# Reading the interface between a minibinder and a MarR family regulator

The starting design is a 64-residue minibinder that lays two helices and an N-terminal loop against a mostly helical surface. Its target is a DNA-binding MarR family transcriptional regulator from Negativicutes.

Target sequence: MNDTSQIKTLRHDMRLLARKMELMTKGEASCCGITLTQCHLLTEIGWAGAASLNTLSERLGVDKSTMSRNIDILVNSNLVSRTIDPDNRRAVTITLTDEGNKLFMQVETSMTQFYETFYNALPADKRSQILESLELLLAAIPAGRWC

Starting design: NADDFFSEDEFVELFREHLREGERRVRRENGGDERAVRELSAVFQAQFQDARALFLLVKLMLNS

The predicted pose of the binder on its target:
């Protein structure tokens, strides 16, 4: 009885969370010529320092042709560069330009301050438990694409 | 307690406050260049969805 109730609660909560995240994503309106996907792409490249198209496609869950088009848009905006590995001409590395890195750093400064305030608002005796729970949930979700 | 954590409205205002602070900083550092401010705003707002998803998950964890 108690396990059945907790399983129903888990299913309901996860469905509600996924639905709310989906609605937020679908409600996105392109602003200033940068879409939500392009913004996530910029920040992923910034965190990695350098990344291949394959790595970015896997991390963001975006197919390679769509990823290539999004990278082209950021290149045309002078926010990222493609570089051919001089030791492997088939290996293309995506990096931030100076302008892209400046934007990335400005965003990271504001987001770090935001998350510090968020973290400090958590009940102090629950902070480690919440972080551990997030790690456990992430570990329980299968990696990769099933279809 | 979950009651001591942000309400949804307080969370949204916290995010907007940090966006406004970031916009002021970028405007000051770039000589009032509104393109730089718009670029910051777009990327910052794109990350709001991730932050709100985290907020909802934490809110559920605190209410358990």
């Amino acid at each position: 009885m108690n396990d059945t109730s907790q399983i129903k609660t888990l299913r309901h909560d996860m469905r509600l969370l996924a639905r709310k995240m989906e609605l937020m994503t679908k409600g996105e309106a392109s602003c200033c010529g940068i879409t939500l996907t392009q913004c996530h792409l910029l920040t992923e490249i910034g965190w990695a320092g350098a990344a291949s198209l394959n790595t970015l496609s896997e991390r963001l869950g975006v197919d390679k042709s769509t990823m290539s088009r999004n990278i082209d848009i950021l290149v045309n905006s002078n926010l990222v560069s493609r570089t051919i590995d001089p030791d492997n001409r088939r290996a293309v590395t995506i990096t931030l330009t100076d302008e892209g890195n400046k934007l990335f750093m400005q965003v990271e400064t504001s987001m770090t301050q935001f998350y510090e305030t968020f973290y400090n608002a958590l009940p102090a005796d629950k902070r480690s438990q919440i972080l551990e729970s997030l790690e456990l949930l992430l570990a329980a979700i299968p990696a990769g694409r099933w279809c | 307690n979950a009651d001591d954590f942000f309400s949804e409205d307080e969370f949204v205002e916290l995010f907007r406050e940090h966006l406004r602070e970031g916009e002021r900083r970028v405007r000051r550092e770039n000589g009032g260049d509104e393109r730089a401010v718009r670029e910051l705003s777009a990327v910052f707002q794109a990350q709001f969805q991730d932050a709100r998803a985290l907020f909802l998950l934490v809110k559920l964890m605190l209410n358990s």

The binder's helix 1 follows the target from K102 to F118, while helix 2 reaches across to target residues including M24, C39 and L134. All structures and outcomes here are computed predictions, not measurements.

Each variant makes replacements in the binder and is compared with the baseline, the best design so far.

## 1. H18M + R25T + F44Q

Does H18M + R25T + F44Q enhance predicted binding?

Prediction: No, it reduces binding. In the baseline, H18 rests on target F114, R25 hydrogen-bonds to target S110 and the Q106 backbone, and F44 covers target M111. The variant cannot be placed reliably, and no single replacement can be blamed.

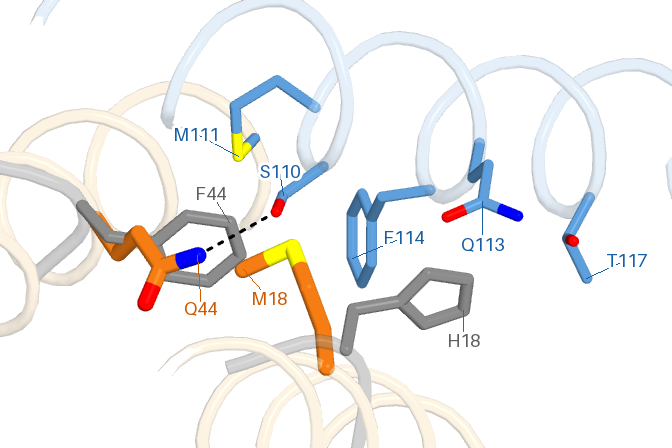
H18M and F44Q near target M111 and F114, with old side chains gray, new ones orange and target residues blue. These views use one predicted model apiece and draw its polar contacts as dashes; the text follows the consensus of the predictions, so the two can differ.

## 2. A51F

If you try A51F, what outcome do you anticipate?

Prediction: A decline. A51, in helix 2, sits against target F114. The variant's position is uncertain, but a phenyl ring probably needs more room than this spot offers.

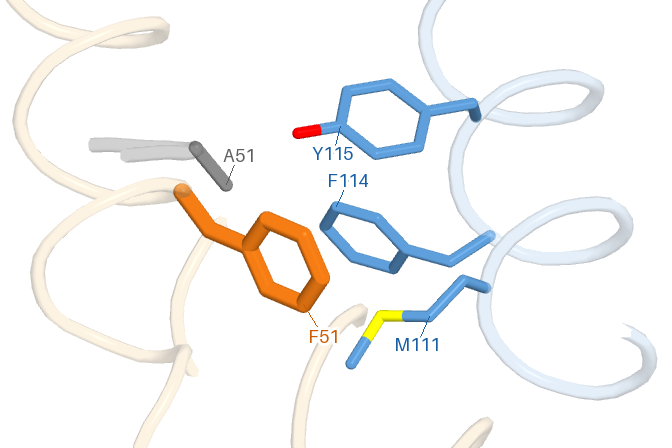
A51F beside target M111, F114 and Y115.

## 3. L14M + H18P

Give a verdict on L14M + H18P: tighter, looser or the same predicted binding?

Prediction: Looser. Both original residues lie against target F114 and T117. No dependable arrangement emerges for the variant, possibly because proline disturbs helix 1.

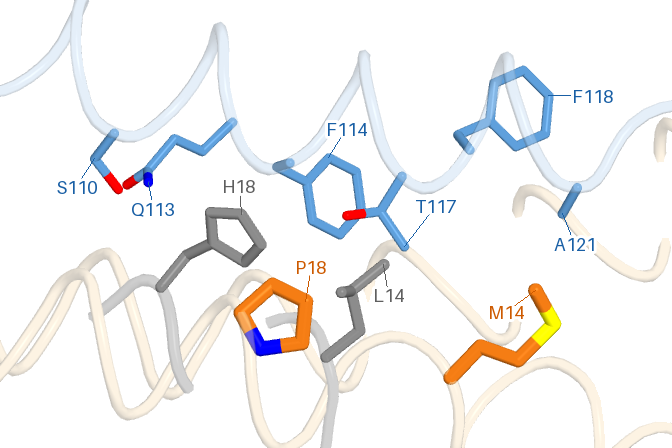
L14M and H18P near target Q113, F114 and T117.

## 4. N30Y + F55D + L62V

Does N30Y + F55D + L62V impair modelled binding?

Prediction: Yes, binding is impaired. N30 hydrogen-bonds to target K102, F55 meets target F118, and L62 touches target P123 and I130. The new contacts are unresolved, though a charge beside that aromatic ring is a plausible liability.

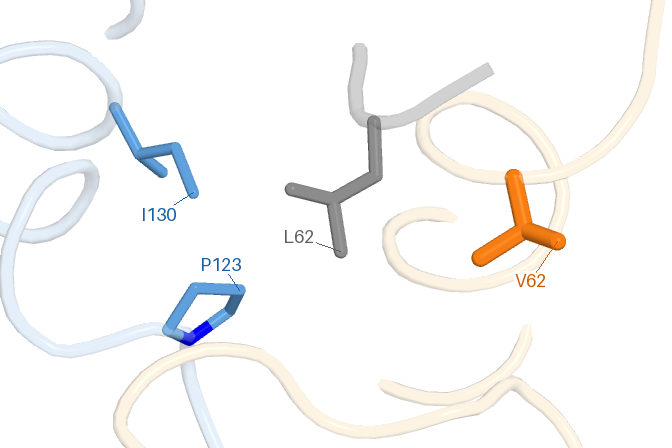
L62V overlaid on the baseline pose, near target P123 and I130.

## 5. F55L

How would F55L change the interaction with the target?

Prediction: It would weaken it. F55 pairs its ring with target F118, and with leucine the complex becomes uncertain. Hydrophobicity alone seems insufficient, so the ring's reach or flat face may matter.

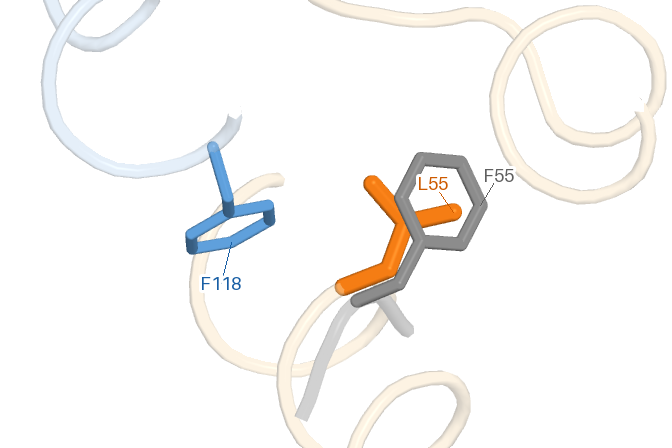
F55L beside target F118.

## 6. Q49K + V58I

Does Q49K + V58I enhance predicted binding?

Prediction: No, it reduces binding. Q49 hydrogen-bonds to the backbone of target M24, and V58 nestles against target F118 and I130. Without a trustworthy model, the effects of added charge and added bulk cannot be separated.

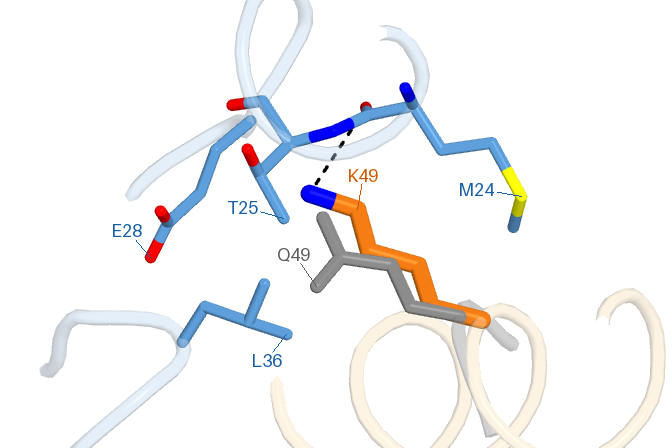
Q49K near target M24, T25 and E28.

## 7. F15I

What outcome do you anticipate from F15I?

Prediction: A decline. F15, in helix 1, leans on target M111 and F114. Where isoleucine settles is unclear, but its shorter, branched side chain may fill that space poorly.

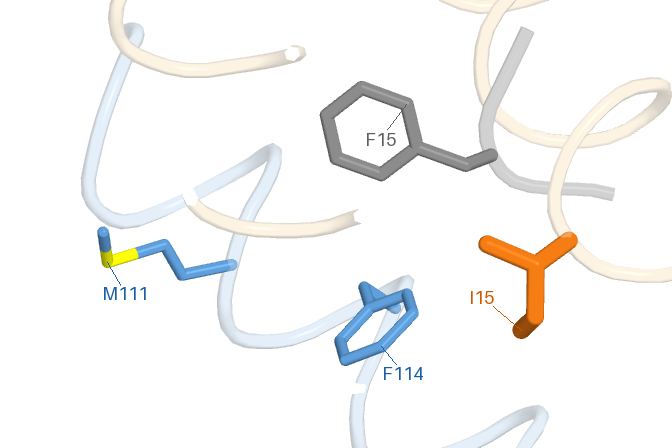
F15I beside target M111 and F114.

## 8. H18P

Is predicted binding with H18P tighter, looser or the same?

Prediction: Looser. H18 contacts target Q113, F114 and T117, and this replacement alone leaves the docking in doubt. Proline lacks the backbone NH that a helix uses, so lost packing and distortion may both contribute.

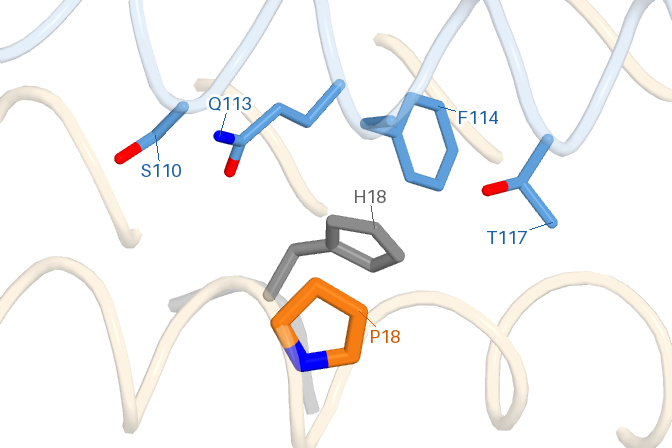
H18P overlaid on the baseline pose, near target Q113, F114 and T117.

## 9. D50A + F55Q + L62F

Does D50A + F55Q + L62F impair modelled binding?

Prediction: Yes, it does. D50 only grazes target H40 and Y115, whereas F55 and L62 cover target F118 and I130, respectively. The variant has no convincing placement. Losing the F55 ring may contribute, as in variant 5.

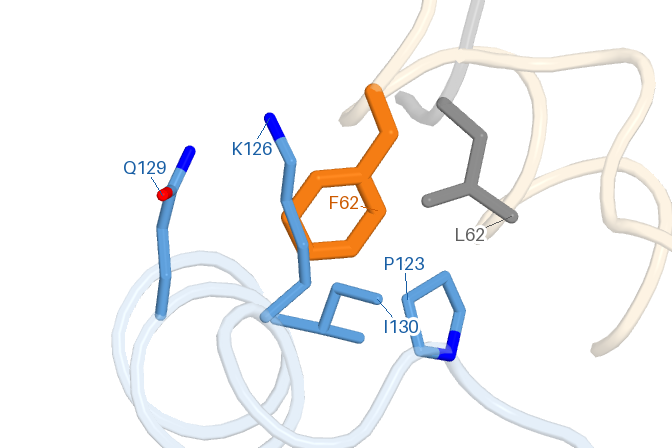
L62F overlaid on the baseline pose, near target P123, K126 and I130.

## 10. A46Q + V58G

How would A46Q + V58G change the interaction?

Prediction: It would weaken it. A46 fits against target L36 and C39, and V58 against target F118 and I130. Glutamine may crowd the first site while glycine empties the second, although the resulting geometry is uncertain.

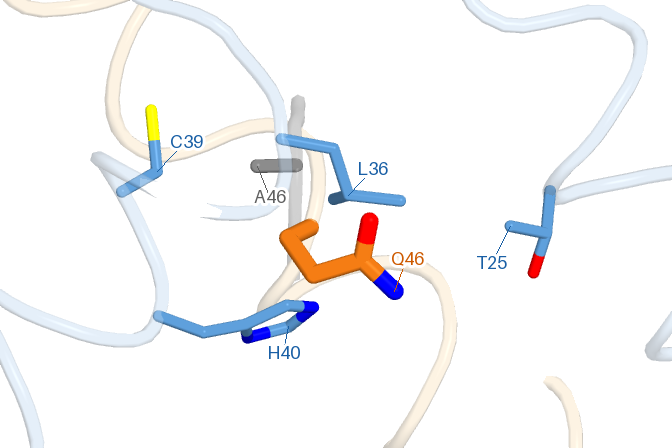
A46Q overlaid on the baseline pose, near target L36 and C39.

## 11. Q49M

Does Q49M enhance predicted binding?

Prediction: No, binding is essentially unaltered. Methionine gives up the hydrogen bond to target M24 but still lies against it and also reaches target E28. That bond appears dispensable. The baseline keeps Q49.

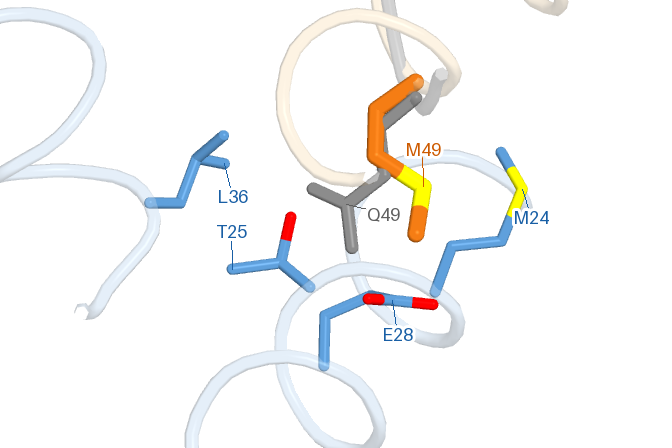
Q49M near target M24 and E28.

## 12. V43L

If you try V43L, what do you anticipate?

Prediction: Essentially no change. Leucine retains contact with target C39, L103 and V107 but loses L42. This hydrophobic patch seems to accept either side chain, and the baseline keeps V43.

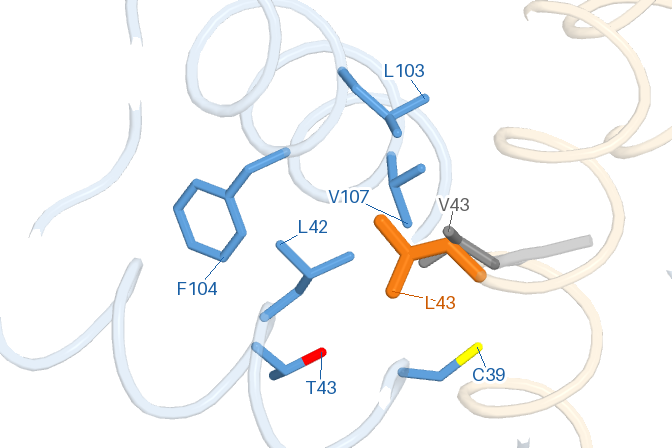
V43L among target C39, L42, L103 and V107.

## 13. F6L + H18G + D50E

Give a verdict on F6L + H18G + D50E: tighter, looser or the same predicted binding?

Prediction: Looser. F6 reaches from the loop to target F118 and A121, H18 meets target F114, and D50 makes little contact. The variant's fit is unresolved. Removing both rings plausibly costs packing, and glycine may loosen helix 1.

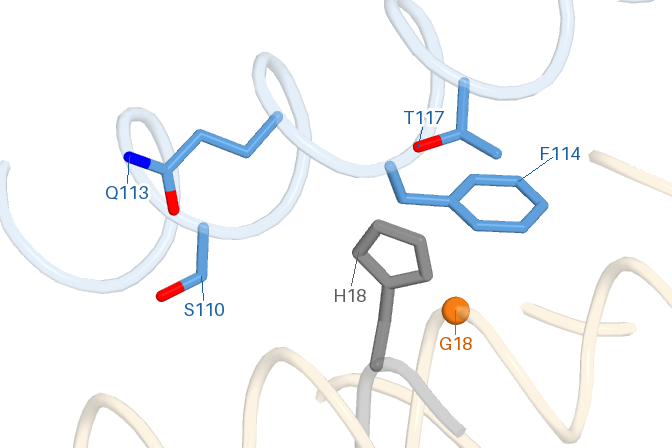
H18G near target Q113, F114 and T117.

## 14. F5K + L14K + F44Y

Does F5K + L14K + F44Y impair modelled binding?

Prediction: Yes, binding is impaired. F5 covers target F118, A121 and L122, L14 touches target F114, and F44 meets target M111. No reliable complex emerges. Lysine charges and an extra hydroxyl probably suit these nonpolar surfaces poorly.

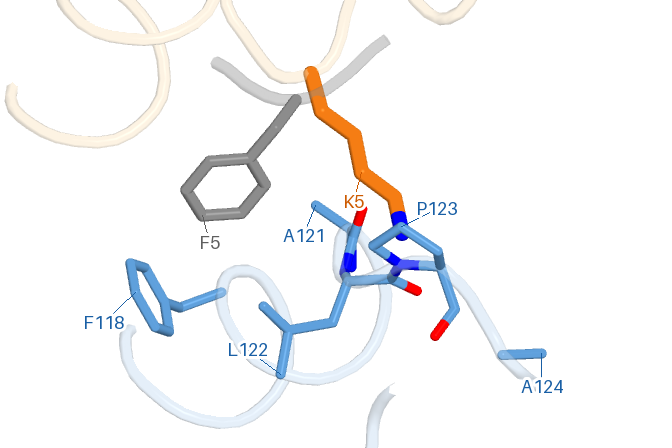
F5K overlaid on the baseline pose, near target F118, A121 and L122.

## 15. R52Y

How would R52Y change the interaction?

Prediction: It would strengthen it greatly. Arginine and tyrosine both rest on target M24 from helix 2, so the contacts alone do not explain the gain. A rigid, uncharged ring may suit methionine better than a flexible, charged chain does. This variant becomes the baseline.

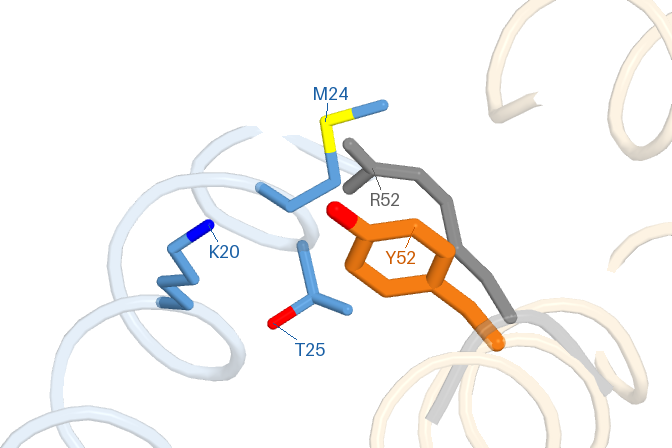
R52Y beside target K20, M24 and T25.

## 16. F15W + D50I + F55I

Does F15W + D50I + F55I enhance predicted binding?

Prediction: No, it reduces binding sharply. F15 and F55 engage target F114 and F118, respectively, while D50 skims target Y115. The new contacts cannot be established, but the loss agrees with variants 5 and 7, where replacing either phenylalanine is costly.

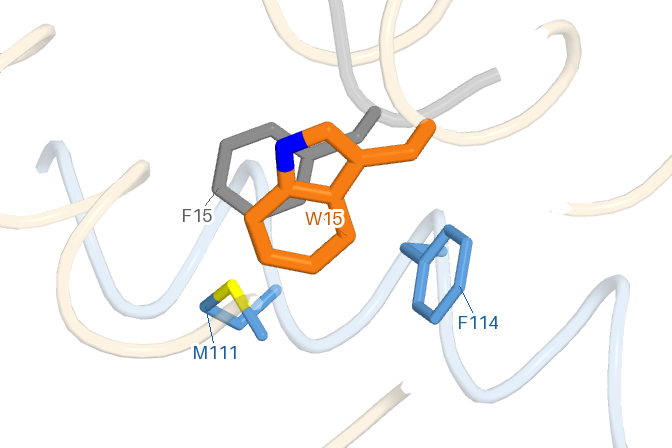
F15W beside target M111 and F114.

## 17. H18L + A42F + L54I

What outcome do you anticipate from H18L + A42F + L54I?

Prediction: A steep decline. F42 presses against target S30, C31, L36 and C39, a region alanine hardly reaches. However, position 18 loses target T117 and position 54 loses target L134. Those losses may outweigh the added packing, or the new ring may itself fit poorly.

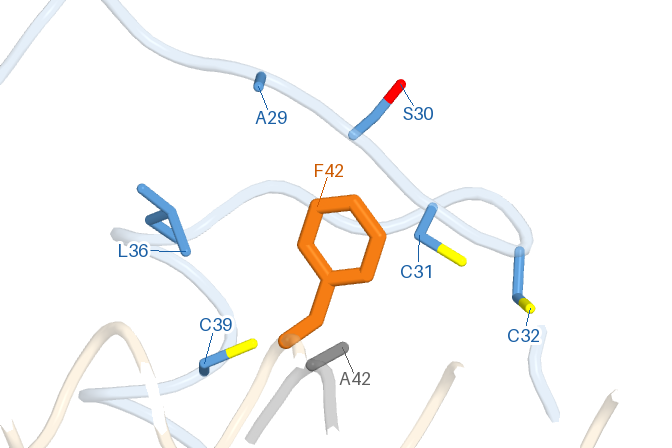
A42F near target S30, C31, L36 and C39.

## 18. L40W + M61L

Is predicted binding with L40W + M61L tighter, looser or the same?

Prediction: Tighter. W40 keeps leucine's contacts with target Q106 and V107, adds L103 and S110, and hydrogen-bonds to the Q106 backbone. Position 61 loses target I130. The ring's wider coverage is the likelier benefit, though neither replacement is tested alone. Both enter the baseline.

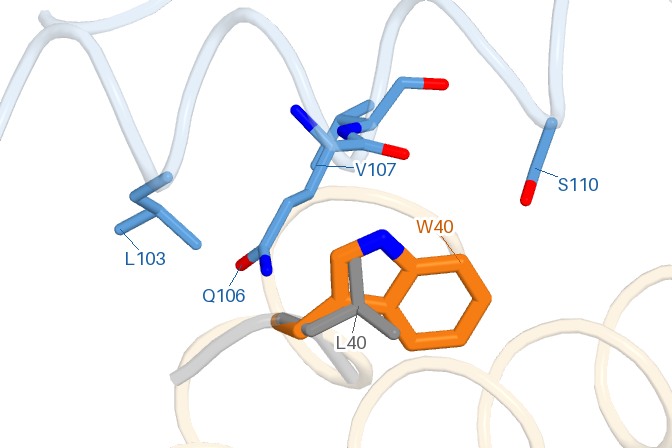
L40W against target L103, Q106, V107 and S110.

## 19. E39I + W40F + L61M

Does E39I + W40F + L61M impair modelled binding?

Prediction: No, it improves binding. E39 touches target I34 and holds a negative charge near target E99, whereas I39 settles against target L79 and L103, probably relieving repulsion. F40 retains target Q106, V107 and S110 without tryptophan's hydrogen bond, and the restored M61 regains target I130. The credit cannot be divided, and all three are carried forward.

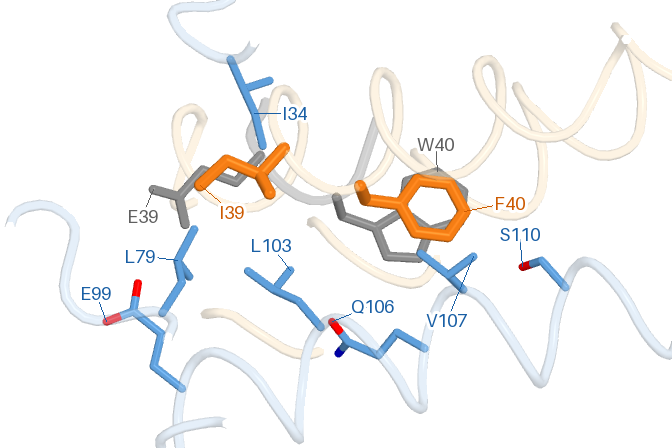
E39I and W40F near target L79, E99, L103 and Q106.

## What the target wants from a binder

The best design is variant 19, which differs from the start by E39I + L40F + R52Y. It is predicted to bind far better, with a confidently modelled interface.

Final design: NADDFFSEDEFVELFREHLREGERRVRRENGGDERAVRIFSAVFQAQFQDAYALFLLVKLMLNS

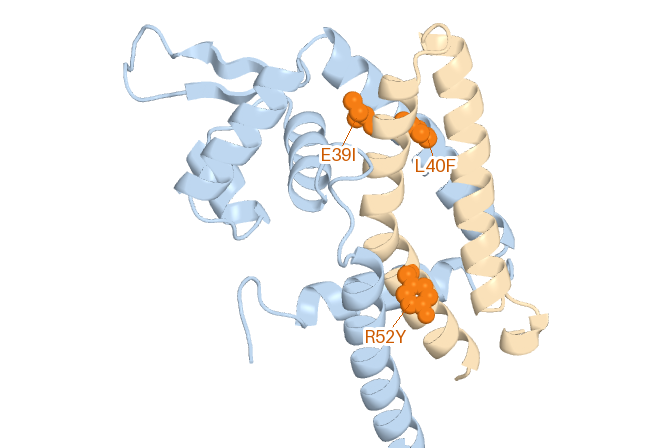
The final complex, with the target pale blue, the binder pale orange and side chains that differ from the start as orange spheres.

The predictions favor a closely fitted, largely hydrophobic cover over target F114 and F118. Single replacements support keeping binder F15, H18, F55 and the small A51. Combined replacements suggest, less directly, keeping F5, F6, L14, L54 and V58.

Around this core, the clearest preference is tyrosine at binder position 52, which contacts target M24 when introduced and target K20 in the final model. The predictions also favor, in combination, an aromatic residue at 40 facing target Q106 and V107, and an uncharged, hydrophobic one at 39. Binder positions 43 and 49 tolerate leucine and methionine, respectively.

They disfavor proline at 18, a bulky ring at 51 and aliphatic substitutes at 15 or 55. Helical glycines and charges facing the target's hydrophobic patches are probably also best avoided.